A binder for this site on the ribonuclease P protein component of Flavobacteriaceae faces a mixed surface, where hydrophobic side chains lie among serines and basic residues. It has to cover the nonpolar groups while compensating the polar ones for the water they lose. The candidate here was a nanobody, altered by substitutions that a script chose.

Target sequence: MDQSLGIEQRLKNKILIGKLFSQGSSVSKYPLRLVYLKTEHNPETTIKVAVSVSKRSFKKAVDRNRIKRLIREVYRLNKILFTEQVAGESYAFIFLYTGREMPVFDELQNTLVKLSEKFKQQLNT

Starting nanobody: QLQLVESGGGLVQAGGSMRLSCAASRNLDFVAMGWHRQAPGKQRELVAKIFEDVTIYADSVKGRFTISRDNTKNTVYLQMNSLKVEDTAVYYCAARDLLTGREYWGQGTQVTVSS

Backbone model:
Amino acid sequence: MDQSLGIEQRLKNKILIGKLFSQGSSVSKYPLRLVYLKTEHNPETTIKVAVSVSKRSFKKAVDRNRIKRLIREVYRLNKILFTEQVAGESYAFIFLYTGREMPVFDELQNTLVKLSEKFKQQLNT
Amino acid sequence: QLQLVESGGGLVQAGGSMRLSCAASRNLDFVAMGWHRQAPGKQRELVAKIFEDVTIYADSVKGRFTISRDNTKNTVYLQMNSLKVEDTAVYYCAARDLLTGREYWGQGTQVTVSS
């Protein structure tokens, strides 16, 4: 099982990010919200991921970047929970951190597991 | 609910500059903002979008227009430089709240570029 999150799995395409903002669907489990959009098939990368943290809630860039790295790490270790649900289709993901406190790894991991269950449920409806 | 109020439009000579403002009724955390425009007899088209530090421009305005935001004032700006007669349109501020999926639109502000 590949648990890496390399540069090709990071969502950096501005046009695709723009489509995600205008057309994306979402699921939530506090303190995370996942906004997602099915994209053109790319057999090399099934899911591209970005993370967003409120500048209002976290004014220091170092704190925002720490939260982003932590969420990416939790996702990297648990990405199979999402990739197995999309059956080889390609998606763009953005995780929104809606918490007001610095997150803890174990709580984020539990949250992400619950979030993946909501993602699965919403895809099957 | 999110209310949007555009201002700054008016008449300007070709080659000139103008700045539009869009004041939002609440903070813009997780809100994607944008400007659209509609010329007479044409469909409404995207001009620019902004979310955090990510900006996207229509090809027709790239290099001439700049979208920016001031989260302390809950305001988004469109700086329009090197204006052309073809830029004449009603400009609309738009928002999408990524937490609810809801879209919001302003009432529009007229920009007229004279030759």
């Amino acid at each position: 099982m590949d648990q890496s999150l390399g540069i090709e799995q990071r969502l950096k395409n501005k046009i695709l990010i723009g489509k995600l903002f205008s057309q994306g669907s979402s699921v939530s489990k506090y303190p995370l919200r996942l906004v997602y959009l099915k994209t053109e098939h790319n057999p090399e990368t099934t899911i591209k991921v970005a993370v967003s943290v409120s500048k209002r809630s976290f004014k220091k860039a170092v704190d925002r970047n720490r939260i982003k790295r932590l969420i990416r790490e939790v996702y990297r270790l648990n990405k199979i929970l999402f990739t197995e649900q999309v059956a080889g289709e390609s998606y763009a993901f953005i995780f929104l951190y809606t918490g007001r406190e610095m997150p803890v790894f174990d709580e984020l991991q539990n949250t992400l597991v619950k979030l993946s269950e909501k993602f699965k449920q919403q895809l099957n409806t | 609910q999110l209310q949007l109020v555009e201002s700054g439009g008016g008449l300007v000579q070709a080659g000139g500059s103008m700045r539009l403002s869009c004041a939002a009724s609440r903070n813009l955390d997780f809100v994607a903002m944008g400007w659209h425009r509609q010329a007479p007899g044409k469909q409404r088209e995207l001009v620019a979008k902004i979310f955090e530090d990510v900006t996207i421009y229509a090809d027709s305005v790239k290099g001439r227009f700049t979208i920016s935001r001031d989260n302390t004032k809950n305001t988004v700006y469109l700086q329009m430089n090197s204006l052309k007669v073809e830029d004449t349109a009603v400009y609309y501020c738009a928002a999408r709240d990524l937490l609810t999926g809801r879209e919001y639109w302003g009432q529009g502000t007229q920009v007229t570029v004279s030759s």

All structures and binding outcomes were computed, and none was checked by experiment. Residues are numbered sequentially along each chain, without an antibody numbering scheme.

In the starting model, CDR1 lay against the target's S52, S54 and R56, and CDR2 reached from S52 to the helical residues K14 and I17. CDR3 touched the stretch from F21 to G24, as well as R33. Each mutant was made from the best design so far and compared with it.

R96Q was predicted to impair binding. The CDR3 arginine had donated hydrogen bonds to the backbone of the target's F21, S22 and G24, at the end of a helix. With glutamine, the nanobody could not be placed reliably. Carbonyls at a helix end suit a long, positively charged donor, and a shorter, neutral amide presumably served them less well.

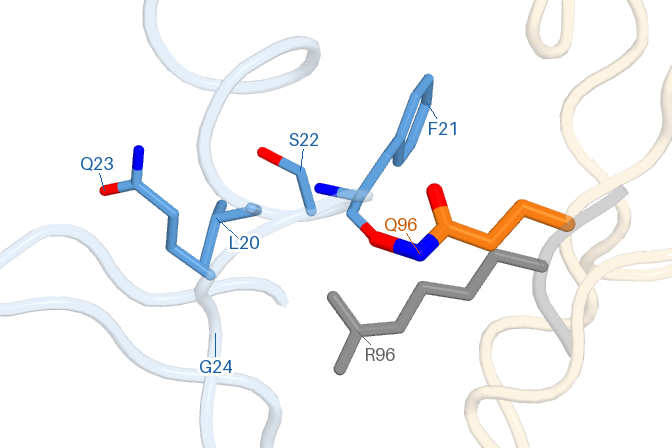
R96Q near target F21, S22 and G24, with the old side chain gray, the new one orange and target residues blue. Each close-up shows one of several predicted models, with close polar atoms joined by dashes; the description keeps to bonds found in a majority of the models.

The G101L mutant was predicted to bind more strongly, and it became the best design so far. Glycine at this CDR3 position had made no lasting contact, whereas leucine rested against the target's S25 and S26. Even serines offer carbon surface for packing, and the gain likely came from covering it.

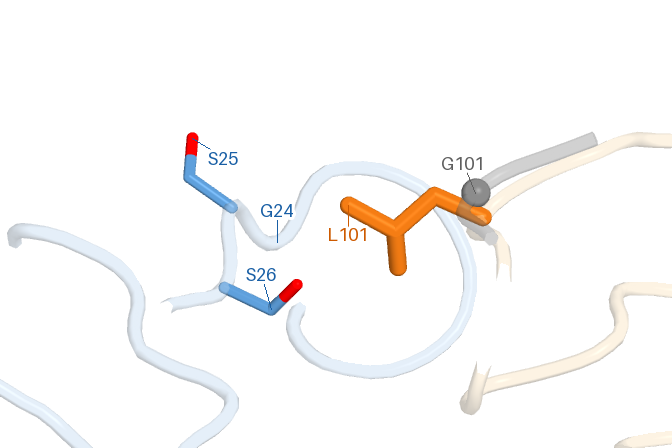
G101L beside target G24, S25 and S26.

Given L98H, binding was expected to be greatly diminished. This CDR3 leucine had lain against the target's F21, and the histidine mutant yielded no trustworthy arrangement of the complex. Burying a polar imidazole against a phenyl ring may have cost too much in desolvation.

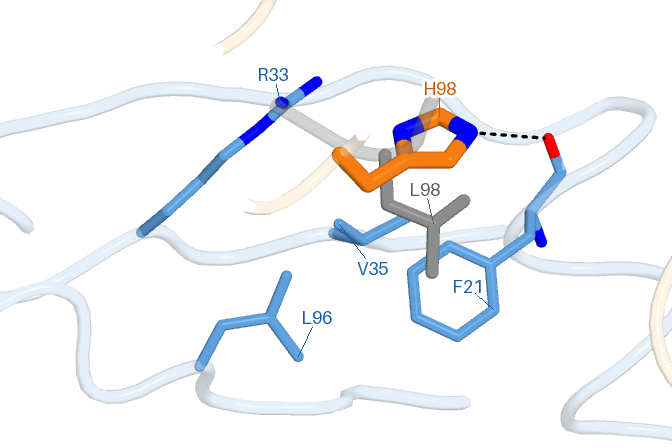
L98H among target F21, R33, V35 and L96.

Calculations indicated that E52N was roughly neutral toward complex formation, so it was not adopted. Glutamate and asparagine at this CDR2 position each formed a hydrogen bond to the target's S52, which suggested that the bond did not require a charge.

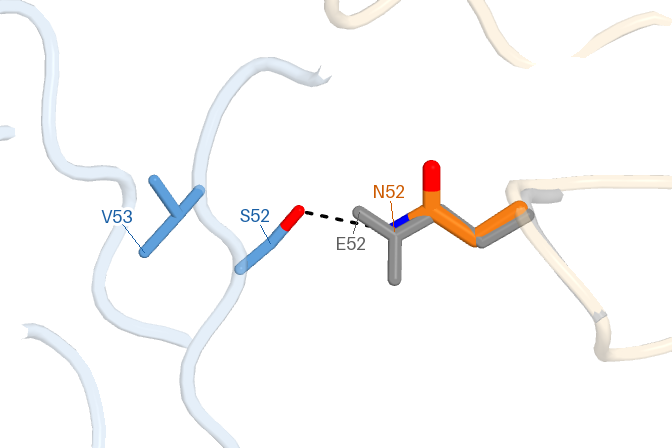
E52N next to target S52 and V53.

E52D was predicted to improve binding and was carried forward. Aspartate kept the same hydrogen bond to the target's S52, so the contacts did not explain the gain. Since the similarly sized asparagine had brought no benefit, a short side chain and a negative charge may have been needed together.

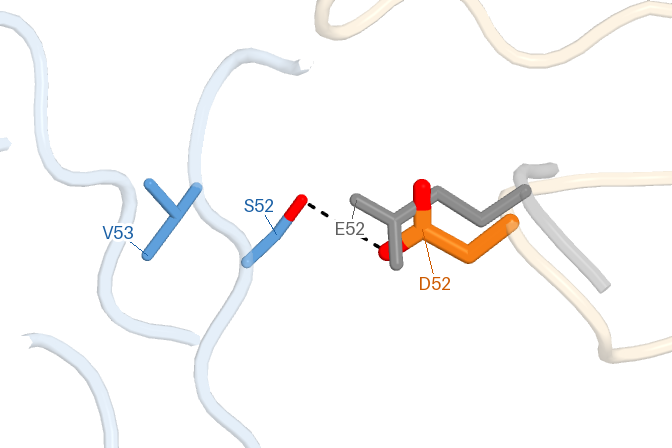
E52D next to target S52 and V53.

The V54I mutant was predicted to bind comparably to the best design so far, and valine stayed. Either CDR2 side chain touched the target's I17, and the added carbon found no new partner.

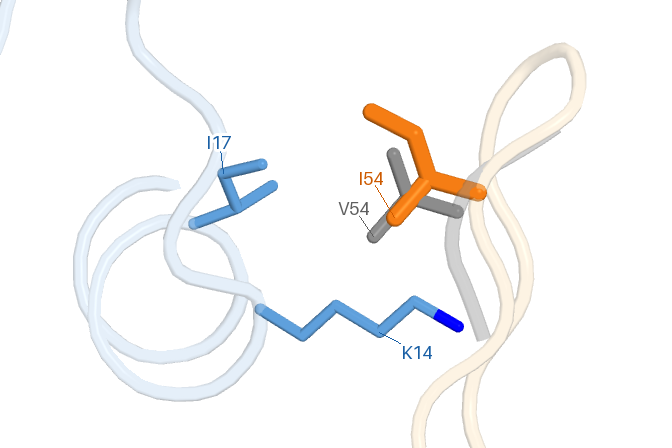
V54I with target K14 and I17.

With F51I, much weaker binding was expected. The CDR2 phenylalanine had spanned the target's F21, S52 and I94, but isoleucine reached only F21. Hydrophobicity alone was apparently insufficient without the length and flat face of the ring.

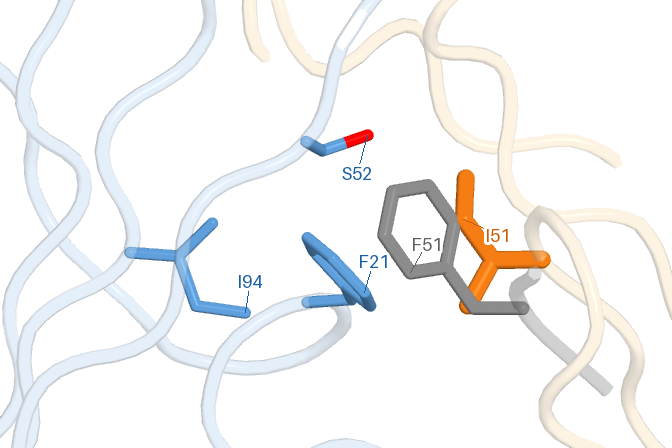
F51I facing target F21, S52 and I94.

By calculation, R96W/L99D in CDR3 disfavored complex formation. Tryptophan lay against the target's F21 and S22 and kept the hydrogen bond to the F21 backbone, but lost the one to S22. Aspartate preserved the main-chain bond to the target's R33 and added packing and a salt bridge there. Elsewhere, the binder's V54 parted from the target's I17. The new ion pair was evidently not enough, although neither substitution could be blamed separately.

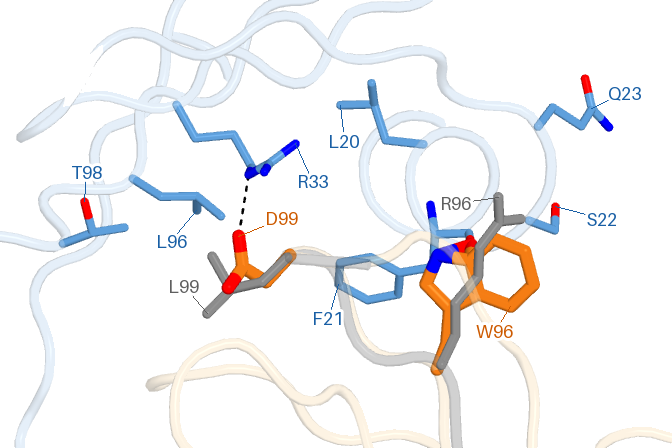
R96W/L99D with target residues including F21, S22 and R33.

R96K/L98F was predicted to weaken binding. Lysine touched the target's F21 and bonded to its backbone, but gave up arginine's hold on S22. Phenylalanine spread over the target's L20, F21 and V35, and the binder's D29 gained a hydrogen bond to the backbone of target K55. Broader contact therefore did not ensure a better design. The result fitted a preference for arginine's branched array of donors, but the bulkier phenylalanine could also have been responsible.

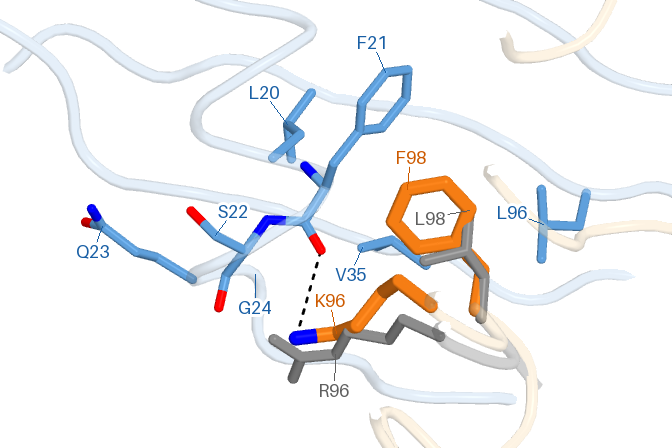
R96K/L98F with target residues including L20, F21, S22 and V35.

The L28I mutant about matched the best design so far in predicted binding and was set aside. Neither isomer at this CDR1 position made persistent contact with the target.

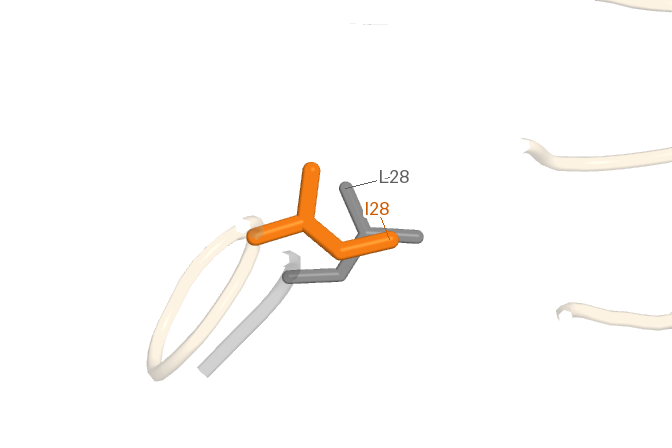
L28I, with no target residue near enough to be drawn.

Given I56E, diminished binding was expected. The CDR2 isoleucine had leaned on the target's K14, whereas glutamate touched I15 and formed no salt bridge with the lysine. New packing of the binder's K49 on target G18, and of its R96 on target F21, did not compensate. The position seemed to favor nonpolar contact, which the hydrocarbon stem of a lysine can supply.

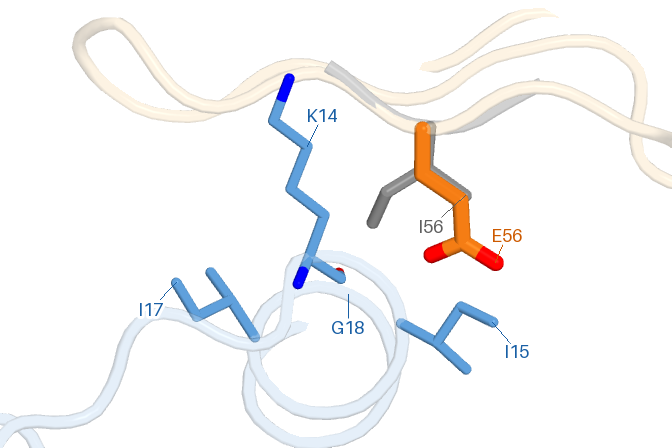
I56E near target K14, I15, I17 and G18.

Calculations indicated that F51I/L99N strongly disfavored complex formation. Before the change, the binder's F51 had contacted the target's F21, S52 and I94, and its L99 had made a main-chain bond to R33. Afterward, no dependable binding geometry emerged. F51I had been very damaging alone and could account for the loss, leaving the effect of L99N unknown.

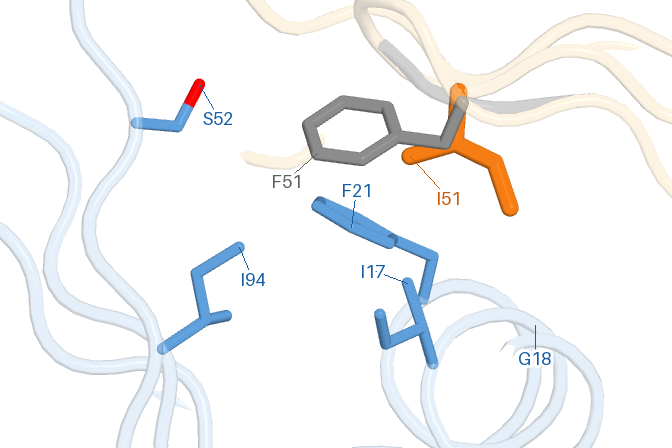
F51I amid target I17, G18, F21, S52 and I94.

F30N was predicted to impair binding severely. This CDR1 ring had covered the target's S52, V53, S54 and L96, and with asparagine the placement of the nanobody became uncertain. A small amide presumably could not replace that broad packing surface, even with serines nearby as possible partners.

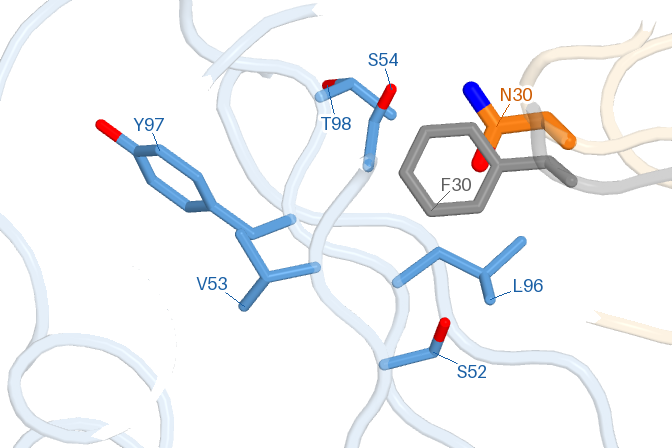
F30N by target S52, V53, S54 and L96.

The F30A mutant was predicted to be a far weaker binder than the best design so far. Cutting the same ring back to a methyl group also left no reliable model of the complex. Because a polar and a nonpolar replacement both failed, loss of the large ring was the likeliest common cause.

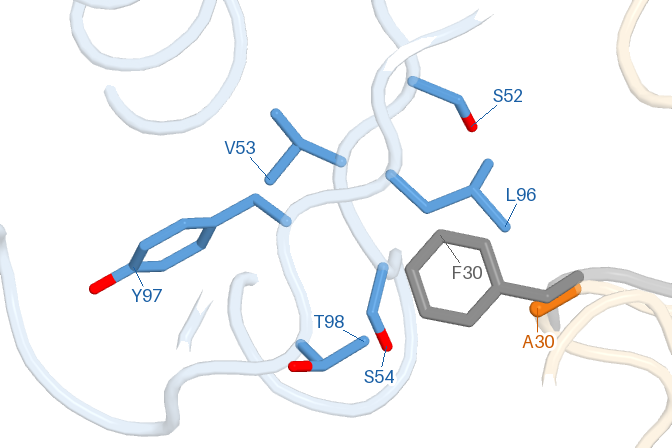
F30A by target S52, V53, S54 and L96.

With A32V/V54I, binding was expected to improve, and both substitutions were kept. In CDR1, valine took over alanine's contact with the target's F21, while the new CDR2 isoleucine remained on I17. The binder's T55 gained a main-chain hydrogen bond to target K14, and its I56 now touched target I17. Slightly larger side chains may have seated the nanobody more snugly along the helix. V54I alone had changed little, which pointed to A32V, acting either by itself or together with I54.

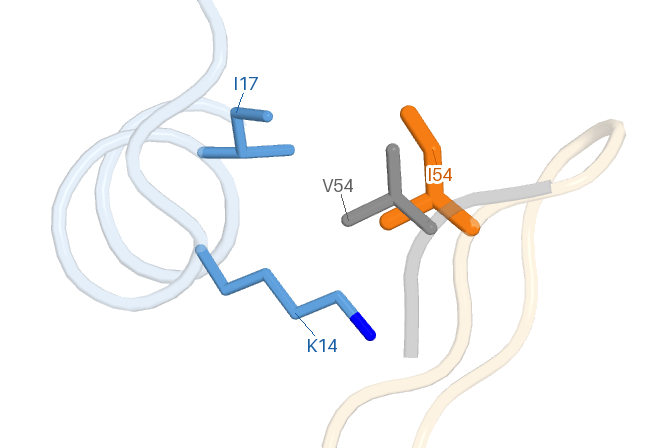
V54I alongside target K14 and I17.

Tried on this new background, L28I was calculated to be about neutral toward complex formation. The binder's residue 28 again had no stable partner on the target in either form, and leucine was retained.

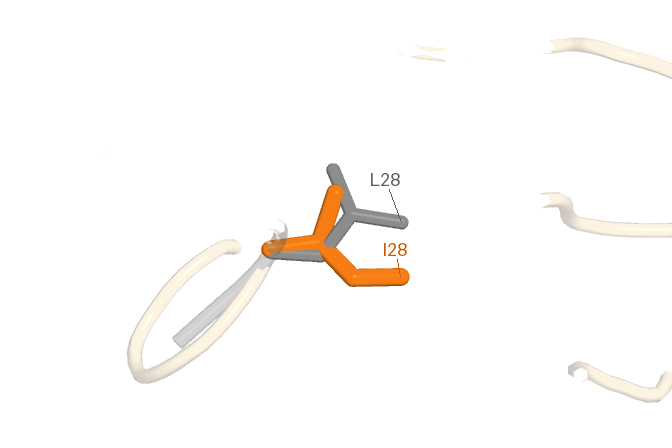
L28I, with no target residue within drawing range.

I56T was predicted to cause a large loss of binding. The isoleucine by now lay against the target's I17 and F21, whereas threonine touched K14 instead. The salt bridge from binder D53 to target K55 disappeared, as did the main-chain bond from binder T55 to target K14. Threonine shares isoleucine's branching but is smaller and more polar, so this result, like that for glutamate, suggested that nonpolar bulk here helped hold CDR2 in place.

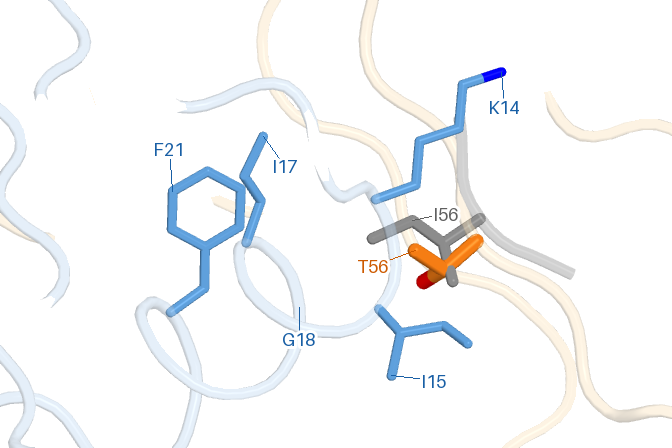
I56T near target K14, I17 and F21.

The best design overall carried A32V/E52D/V54I/G101L. It was predicted to bind far better than the starting nanobody, and its interface was modelled with confidence.

Final nanobody: QLQLVESGGGLVQAGGSMRLSCAASRNLDFVVMGWHRQAPGKQRELVAKIFDDITIYADSVKGRFTISRDNTKNTVYLQMNSLKVEDTAVYYCAARDLLTLREYWGQGTQVTVSS

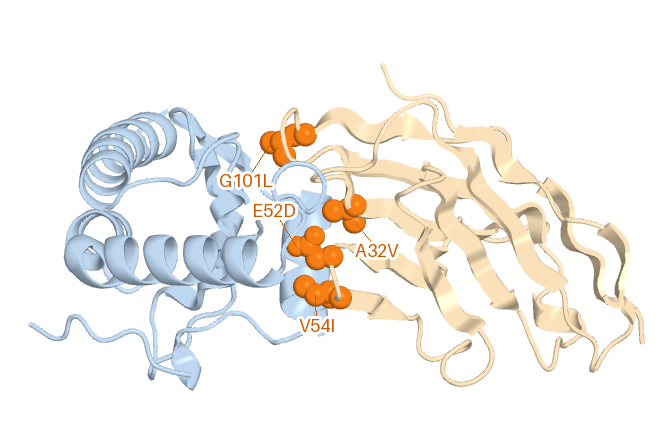
The whole final complex, with the target pale blue, the binder pale orange and side chains that differ from the start as orange spheres.

For this target, the predictions favored a hydrophobic core made of the binder's aromatic F30 and F51 and its aliphatic I56 and L98. F30 covered the target's S52 to S54 and L96, while the others gathered around the target's F21. Added nonpolar bulk was favored as valine at binder position 32 paired with isoleucine at 54, and as leucine at 101 over the target's S25 and S26.

Among the binder's polar residues, the predictions preferred arginine at 96, bonding to the backbone at the end of the target's helix, and aspartate at 52, bonding to the target's S52. They argued against shrinking either aromatic residue, replacing R96, or putting polar side chains at 56 or 98, even where a nearby charge on the target seemed to invite one.